# Questions at the interface: an antibody Fv and a bacterial STAS/SEC14 protein

The starting design is an antibody Fv that sits along the N-terminal strand of a bacterial STAS/SEC14 domain-containing protein and reaches onto a nearby helix.

Target sequence: MKIIQLSYGTIILLEENIAEVIINEGVVMDIAMIDHYHDVLKSNLKAPFSLLINKKFSYTYDFYAQRNLATLKEIVAMAVVAYNKMASMSTEVLEKLPRPTEWHLKIFSDREEALKWLRHEQEAHDNKKD

Starting design: VH: EVQLVQSGAEVKKPGSSVKVSCKASGGTFRKYAYSWVRQAPGQGLEWMGVIIPIDGTANYAQKFQGRVTITADESTSTAYMELSSLRSEDTAVYYCARPPSEFASIFSLVYWGQGTLVTVSS VL: NFMLTQPHSVSESPGKTVTISCTRSSGSDIIVNVQWYQQRPGSAPTTVIYDDDERPSGVPDRFSGSIDSSSNSASLTISGLKTEDEADYYCQSPDVYEPYAVFGGGTKLTVL

The two are predicted to dock like this:
């Protein structure tokens, strides 16, 4: 299992086109971090890819980062694992913000259910392109 | 060509501070991680901390927390490690190192500086 | 924090194969993202393996790295030993979640 360690988080390469993302406790993501994060994803995953956002720790985004998060066209789907209502509600707020691209996102309380959904969405997208 | 060129050897007194520089070339300085590693005479390698200039955060080994400060100056493409309250046990060669790319794991140290000897003696 | 344990020394004859182990302390998370560094006397370290099994440009393919999850350890294997391989070898691995790394204590390889 290959892991990419960053100053602000950890990216776990689950499959060539699926990664798990865990941001560190207390991080406030800014635009520069978002840009770097997006480039890390593109450099290490086969496009198009899907993301398992595991909210194991509490972190936030500044106002400008919120608008630029996950705007990559290469993203098929995002499964967000939220372990409490605050994480779930904050994710719903982020989802409603206007962006150049729409998110294909679903929120879960269980990691294994999230990963199962995510694999299905990635496979469905791959078969459509075939 | 990637190069990490460090400042020259220093002799310091106990209780003082030292600031070692690491000038980087080859690539966009602010996007790479820069780690600092030291080696006391006859001892092994010891990780001290890391910075990525673009996000401005530094992380330190617990042993050095409170005594070490790692910084970066984008205008000169230079990373710095400052160690304060020096003791004789801090006598070591100090190395900077960075990953193979800006998108690799920050701990995948592939490029190494030549090392800077810091001697702490009265 | 965790520890990485290496044998203090290993020796083997030219042309043979040696394996150097690196074991993460028990009761901790899994060993991940392992680097191996070679250091000849009086020189800066050089990287022979990064990211478990990747070789930097210029490192010969007789150097290989592997992970054994069941023993929570990593191994550096050097085949076709040459006298120039005589050096100190260090493993290094980060924590899974926190942004810090640990070096092993080092292994002196003697080629005779």

Binder residues carry H: for the heavy chain or L: for the light chain, and target residues have no prefix. Numbering is sequential along each chain and follows no antibody scheme.

CDR-H3 and CDR-L3 meet around Q5, with H:I106 hydrogen-bonded to it backbone to backbone. H:F103 rests against the helix at D39, V40 and S43, while CDR-H2 covers S7. L:D53 forms a salt bridge with K2, and L:Y97 lies against I22, K56 and F57.

Every structure and binding outcome here is a computed prediction, not a measurement. Each design is built on and compared with the current lead, initially the starting design.

## H:E102R

In CDR-H3, H:E102 makes a backbone hydrogen bond to H36. Is H:E102R worth synthesizing for tighter binding?

Prediction: No, it probably binds worse. Arginine keeps that bond and adds a salt bridge with D39, so the contacts do not explain the loss. Glutamate stays.

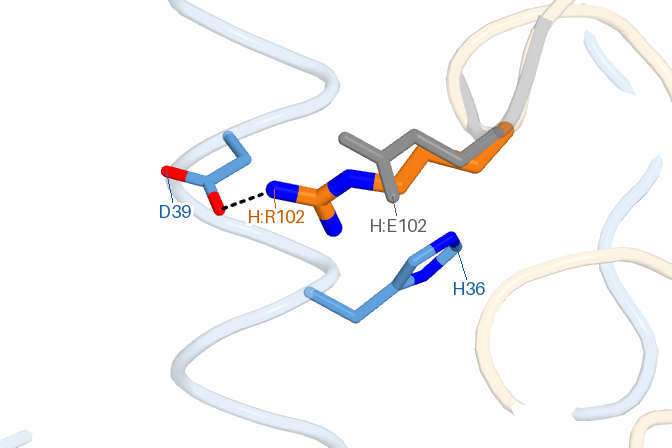
H:E102R beside H36 and D39, with the old side chain gray, the new one orange and target residues blue. Each close-up shows one of several predicted models, with close polar atoms joined by dashes; the text follows the consensus of the predictions, so the two can differ.

## H:S105G

H:S105 in CDR-H3 fits against I4 and Q5 and hydrogen-bonds to the Q5 backbone. True or false: H:S105G would favor binding.

Prediction: False; it would strongly disfavor binding. The variant cannot be placed reliably on the target. Glycine removes the hydroxyl and may also loosen the loop, so serine stays.

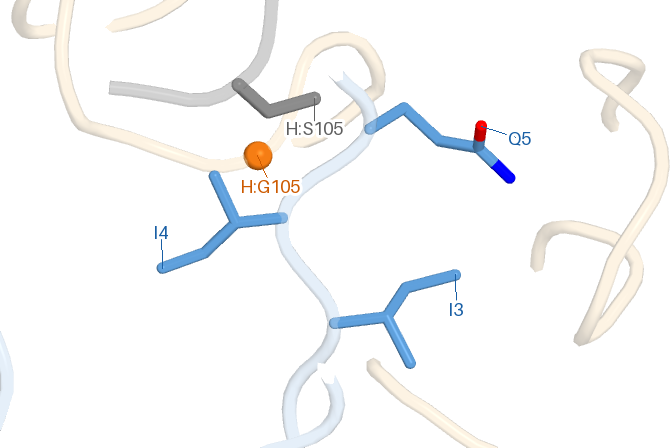
H:S105G with target residues I3, I4 and Q5.

## H:I52L

H:I52 in CDR-H2 leans on S7. What would you expect from H:I52L?

Prediction: Expect stronger binding, probably, and this becomes the current lead. Leucine reaches both S7 and Y8. Elsewhere, H:I54 meets H36, and L:Y97 and L:E98 gain backbone hydrogen bonds to Q5. Moving the side chain's branch outward may let the loop settle more comfortably.

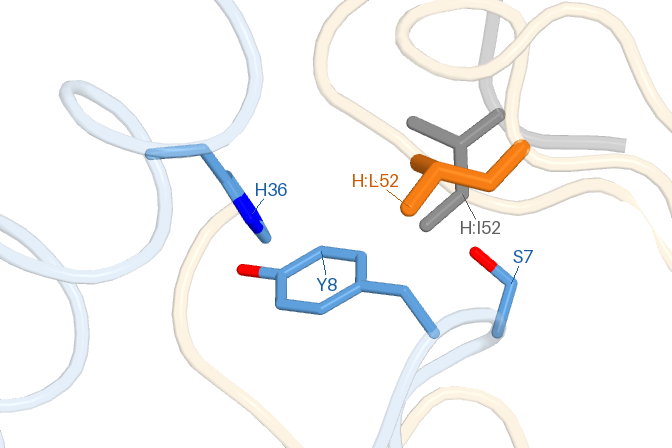
H:I52L with S7, Y8 and H36.

## H:I54T/H:I106S

H:I54 in CDR-H2 touches A32, M33 and H36. H:I106 in CDR-H3 pairs with the Q5 backbone and lies along Q5, L6 and S7. Is H:I54T/H:I106S worth making?

Prediction: No, it probably binds far worse, and both isoleucines stay. Threonine finds no lasting contact, while serine bonds to the Q5 backbone without the former packing. L:N33 gains a bond to the I3 backbone, but H:D55 lets go of S7 and M33, and H:S105 loses its Q5 bond. Lost nonpolar surface is a plausible cause, though neither mutation can be singled out.

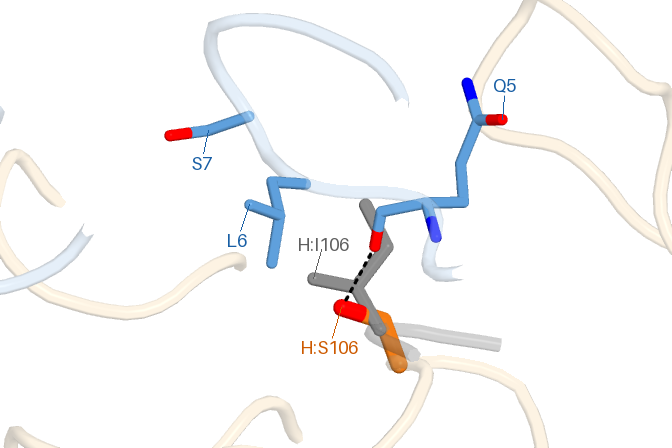
H:I106S with Q5, L6 and S7.

## L:P94S

In the current lead, L:P94 of CDR-L3 makes no consistent target contact. True or false: L:P94S would favor binding.

Prediction: True, and the mutation is carried forward. Serine only grazes I3 and Q5. H:S105 gains packing against Q5, while L:Y97 and L:E98 lose their backbone bonds to it. The contacts give no clear explanation, but removing proline may relax the loop.

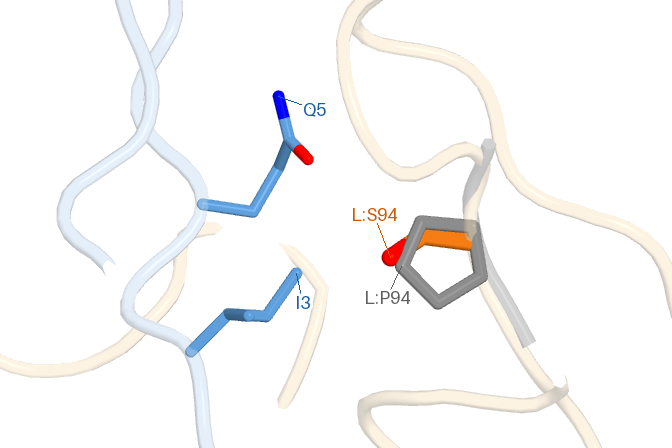
L:P94S beside I3 and Q5.

## H:F107E

H:F107 in CDR-H3 rests against Q5. What would you expect if H:F107E were applied?

Prediction: Expect weaker binding, likely, so phenylalanine stays. Glutamate still touches Q5, but a flexible, charged side chain probably covers it less well than a broad ring and costs more to withdraw from water.

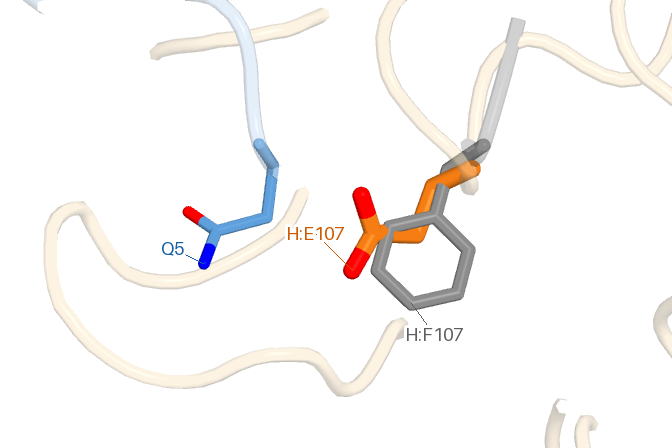
H:F107E next to Q5.

## H:D55P/L:V96I

H:D55 in CDR-H2 touches and hydrogen-bonds to S7, and L:V96 in CDR-L3 makes a backbone hydrogen bond to T10. Is H:D55P/L:V96I worth synthesizing for tighter binding?

Prediction: Yes, likely worth it, and the pair joins the current lead. Proline only brushes M33, and isoleucine keeps the T10 bond. H:I54 gains a backbone bond to S7 and trades A32 for M33, while H:F103 reaches H36. Packing of H:S105 on Q5 and H:I106 on S7 is lost. Proline may reshape CDR-H2 and isoleucine may fill space better, but their contributions cannot be separated.

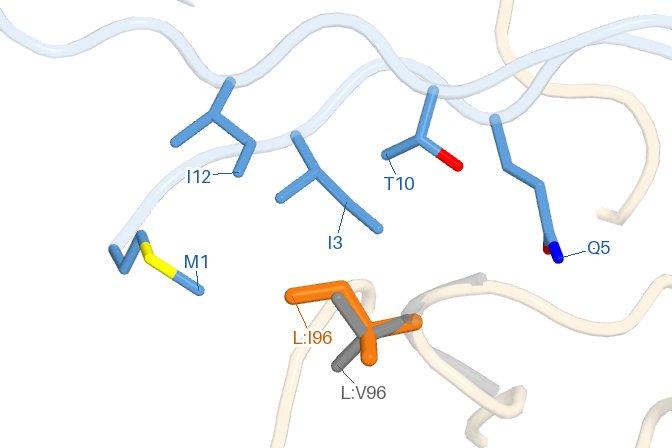
L:V96I among M1, I3, Q5, T10 and I12.

## L:I96H

L:I96 holds T10 through a backbone hydrogen bond. True or false: L:I96H would favor binding.

Prediction: False; it would strongly disfavor binding, and isoleucine stays. The T10 bond survives and L:Y97 gains a hydrogen bond to K56, but L:I30 loses M1. Histidine's polar ring may fit poorly in a space suited to a compact, branched side chain.

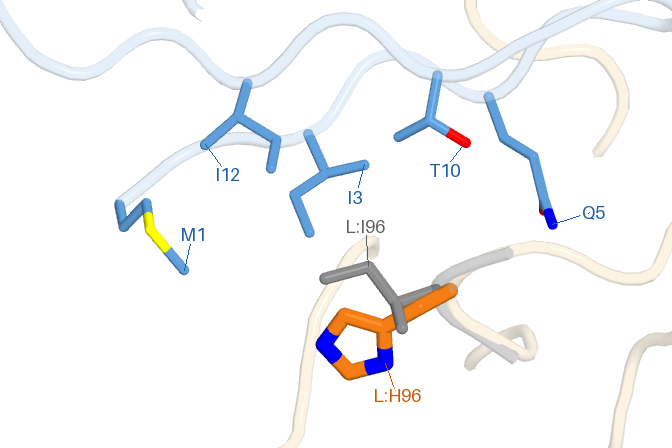
L:I96H among M1, I3, Q5, T10 and I12.

## L:N33L

L:N33 in CDR-L1 lies against I3. What would you expect from L:N33L?

Prediction: Expect roughly unchanged binding, so the current lead stands. Leucine touches both I3 and Q5, and H:I54 reaches Y8. However, L:I30 loses M1, L:Y97 loses I22, and the L:D53 salt bridge with K2 breaks. The gains and losses may cancel.

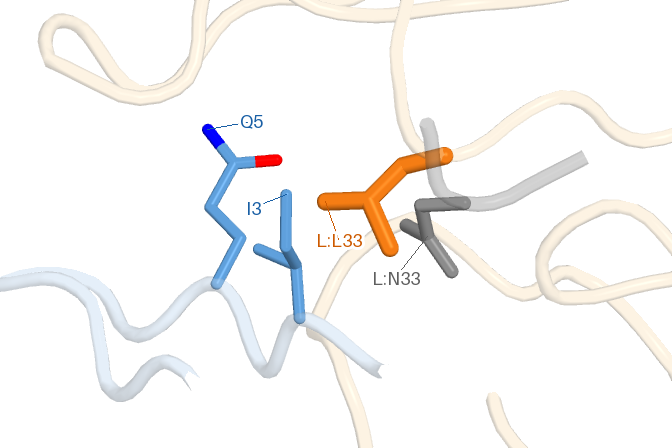
L:N33L beside I3 and Q5.

## L:I96T

L:I96, with its backbone bond to T10, changes this time to threonine. Is L:I96T worth making for tighter binding?

Prediction: Probably not; binding looks unchanged, and isoleucine is kept. The T10 bond persists. Threonine branches at the beta carbon as isoleucine does and histidine does not, which suggests that shape matters more here than hydrophobicity.

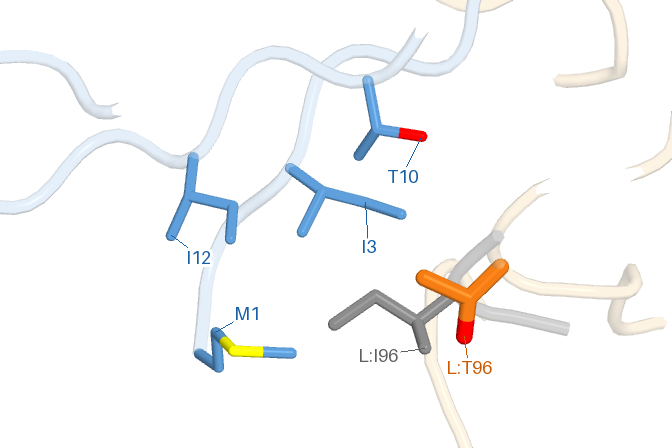
L:I96T among M1, I3, T10 and I12.

## H:L52R

H:L52 in CDR-H2 now rests on S7. True or false: relative to the current lead, H:L52R would favor binding.

Prediction: False; it would disfavor binding, so leucine stays. Arginine hydrogen-bonds to H36, but H:I54 loses its S7 bond and its packing against M33 and H36. The long, charged side chain seems to gain its contact by displacing a useful neighbor.

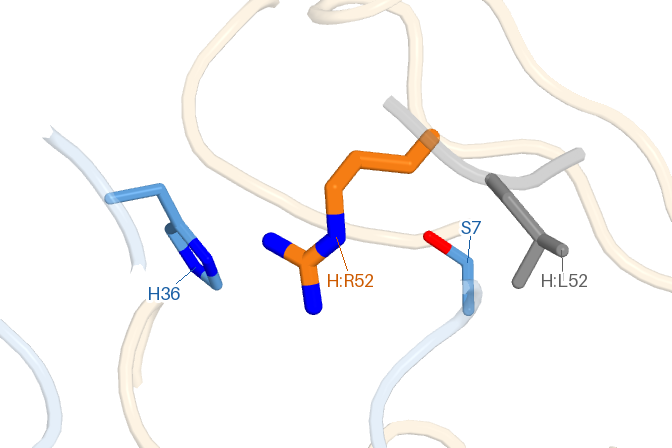
H:L52R with S7 and H36, the old binder superimposed on the new pose.

## H:L52I/L:N33L

H:L52 contacts S7, and L:N33 contacts I3. What would you expect from H:L52I/L:N33L?

Prediction: Expect weaker binding, likely, and neither mutation is kept. Isoleucine still meets S7, and the new leucine touches I3 and Q5. H:S105 gains packing on Q5, but L:I30 loses M1, and both L:D53 and L:E54 lose their salt bridges with K2. Since L:N33L alone is about neutral, the return to isoleucine is the likelier cause, in agreement with the earlier H:I52L result.

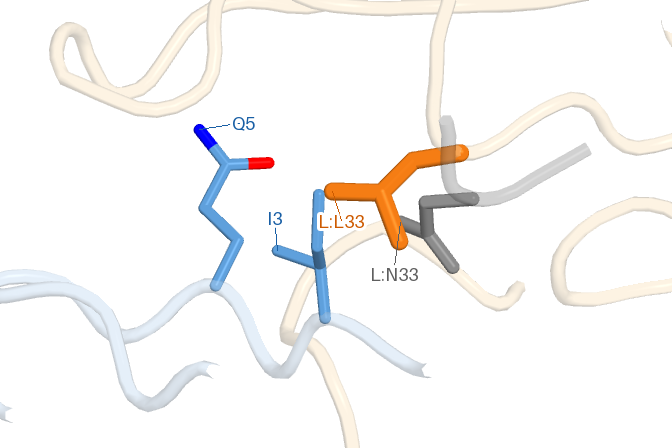
L:N33L in the paired design, with I3 and Q5.

## L:D52E/L:S94R

L:D52 in CDR-L2 lightly brushes M1 and K2, while L:S94 in CDR-L3 now hydrogen-bonds to Q5. Is L:D52E/L:S94R worth synthesizing?

Prediction: No, it probably binds far worse, and the current lead stands. No dependable bound arrangement emerges, so the new contacts are unknown. Arginine may crowd the space around Q5, but the glutamate could also contribute.

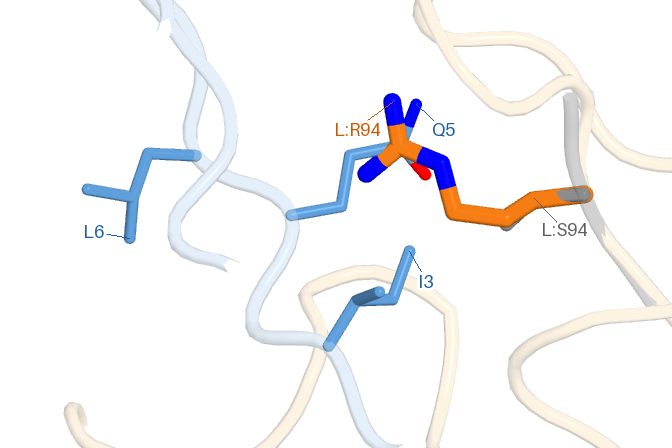
L:S94R with I3, Q5 and L6, the variant superimposed on the earlier design's pose.

## H:S105Q

H:S105 now hydrogen-bonds to the backbones of I3 and Q5. True or false: H:S105Q would favor binding.

Prediction: False; it would strongly disfavor binding, and serine stays. Glutamine lies against I4 without either bond, and L:I30 loses M1. Taken with H:S105G, this suggests a need for a short polar side chain, since glycine has nothing to reach with and glutamine reaches too far.

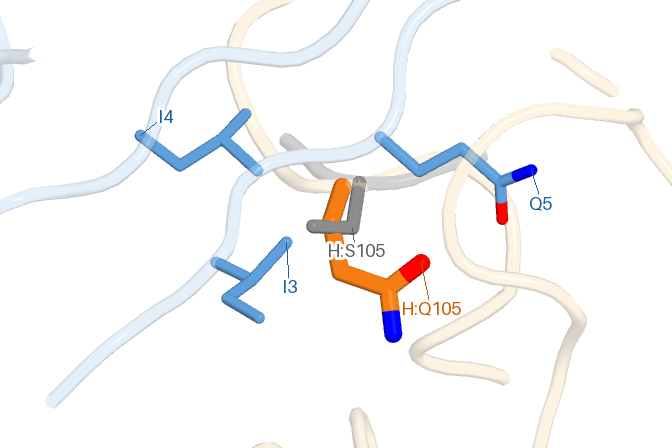
H:S105Q with I3, I4 and Q5.

## H:A104D/H:I106T

In CDR-H3, H:A104 skims I4, Q5 and L6, while H:I106 pairs with the Q5 backbone and covers Q5 and L6. What would you expect from H:A104D/H:I106T?

Prediction: Expect weaker binding, likely, so the pair is dropped. Aspartate only grazes I4 and L6. Threonine keeps the backbone pairing and exchanges packing for another bond to the Q5 backbone. H:I54 gains Y8, but H:F107 and L:E98 lose their Q5 contacts and L:D53 its K2 salt bridge. A charge near nonpolar residues may be costly, though this design alone cannot assign the cause.

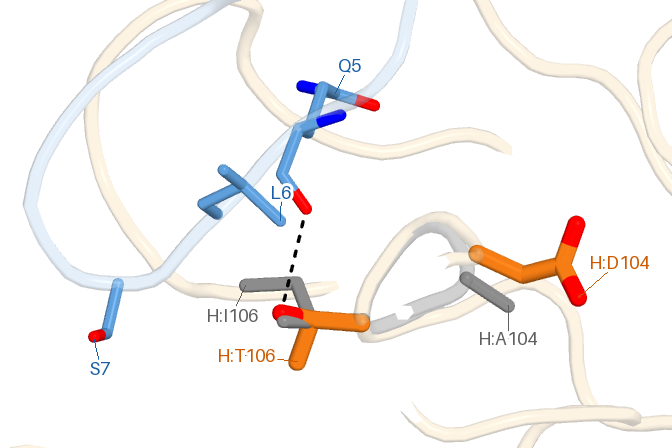
H:A104D/H:I106T with Q5, L6 and S7.

## H:I106T

H:I106, which pairs with Q5 and covers Q5 and L6, now changes alone. Is H:I106T worth making for tighter binding?

Prediction: Probably not; binding looks unchanged, and isoleucine stays. Threonine again keeps the pairing and adds a bond to the Q5 backbone, perhaps offsetting the lost packing. L:Y97 gains a backbone bond to Q5 as L:S94 loses its hydrogen bond there. This points to H:A104D, alone or in combination, as the liability in the previous design.

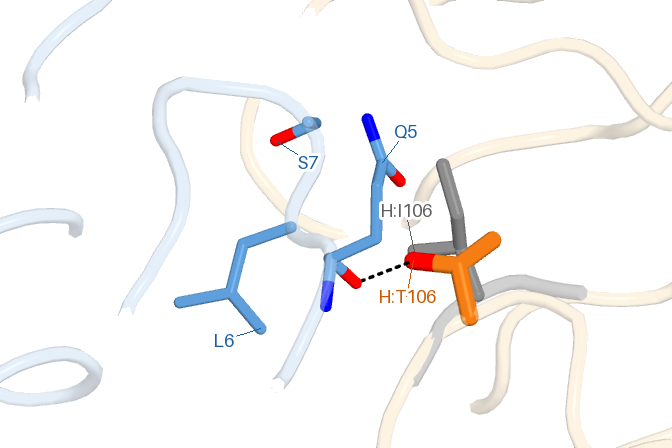
H:I106T with Q5, L6 and S7.

## Which design comes out ahead?

The best design is H:I52L/H:D55P/L:P94S/L:V96I. It is predicted to bind far better than the starting design, and its interface is modeled with confidence.

Final design: VH: EVQLVQSGAEVKKPGSSVKVSCKASGGTFRKYAYSWVRQAPGQGLEWMGVILPIPGTANYAQKFQGRVTITADESTSTAYMELSSLRSEDTAVYYCARPPSEFASIFSLVYWGQGTLVTVSS VL: NFMLTQPHSVSESPGKTVTISCTRSSGSDIIVNVQWYQQRPGSAPTTVIYDDDERPSGVPDRFSGSIDSSSNSASLTISGLKTEDEADYYCQSSDIYEPYAVFGGGTKLTVL

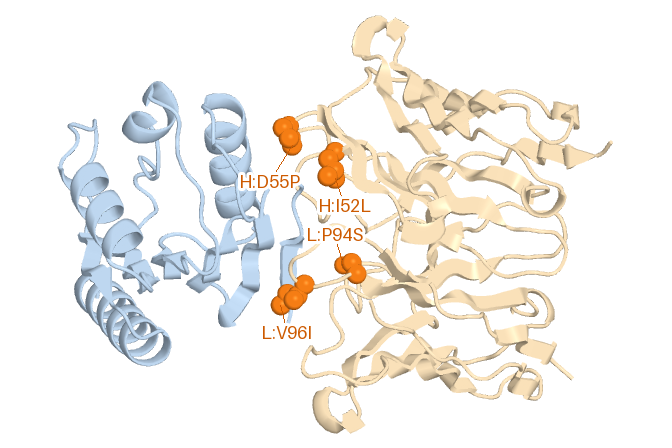
The whole final complex, with the target pale blue, the binder pale orange and side chains that differ from the start as orange spheres.

## What does this target want from a binder?

The predictions favor a close, hydrogen-bonded fit along the strand around Q5. They prefer serine at H:105 and L:94, phenylalanine over glutamate at H:107, and a beta-branched residue, either isoleucine or threonine, at H:106 and L:96.

At S7 they favor leucine at H:52, with H:I54 free to reach M33 and H36. The modeled interface also rests on H:F103 against the helix, L:Y97 against I22, K56 and F57, and acidic L:D53 and L:E54 beside K2, although none of those four is varied here.

The predictions argue against removing or lengthening the H:S105 side chain, histidine at L:96, arginine at H:52 or H:102, and probably aspartate at H:104. They favor side chains that fit the existing network, since an added salt bridge or hydrogen bond does not by itself improve predicted binding.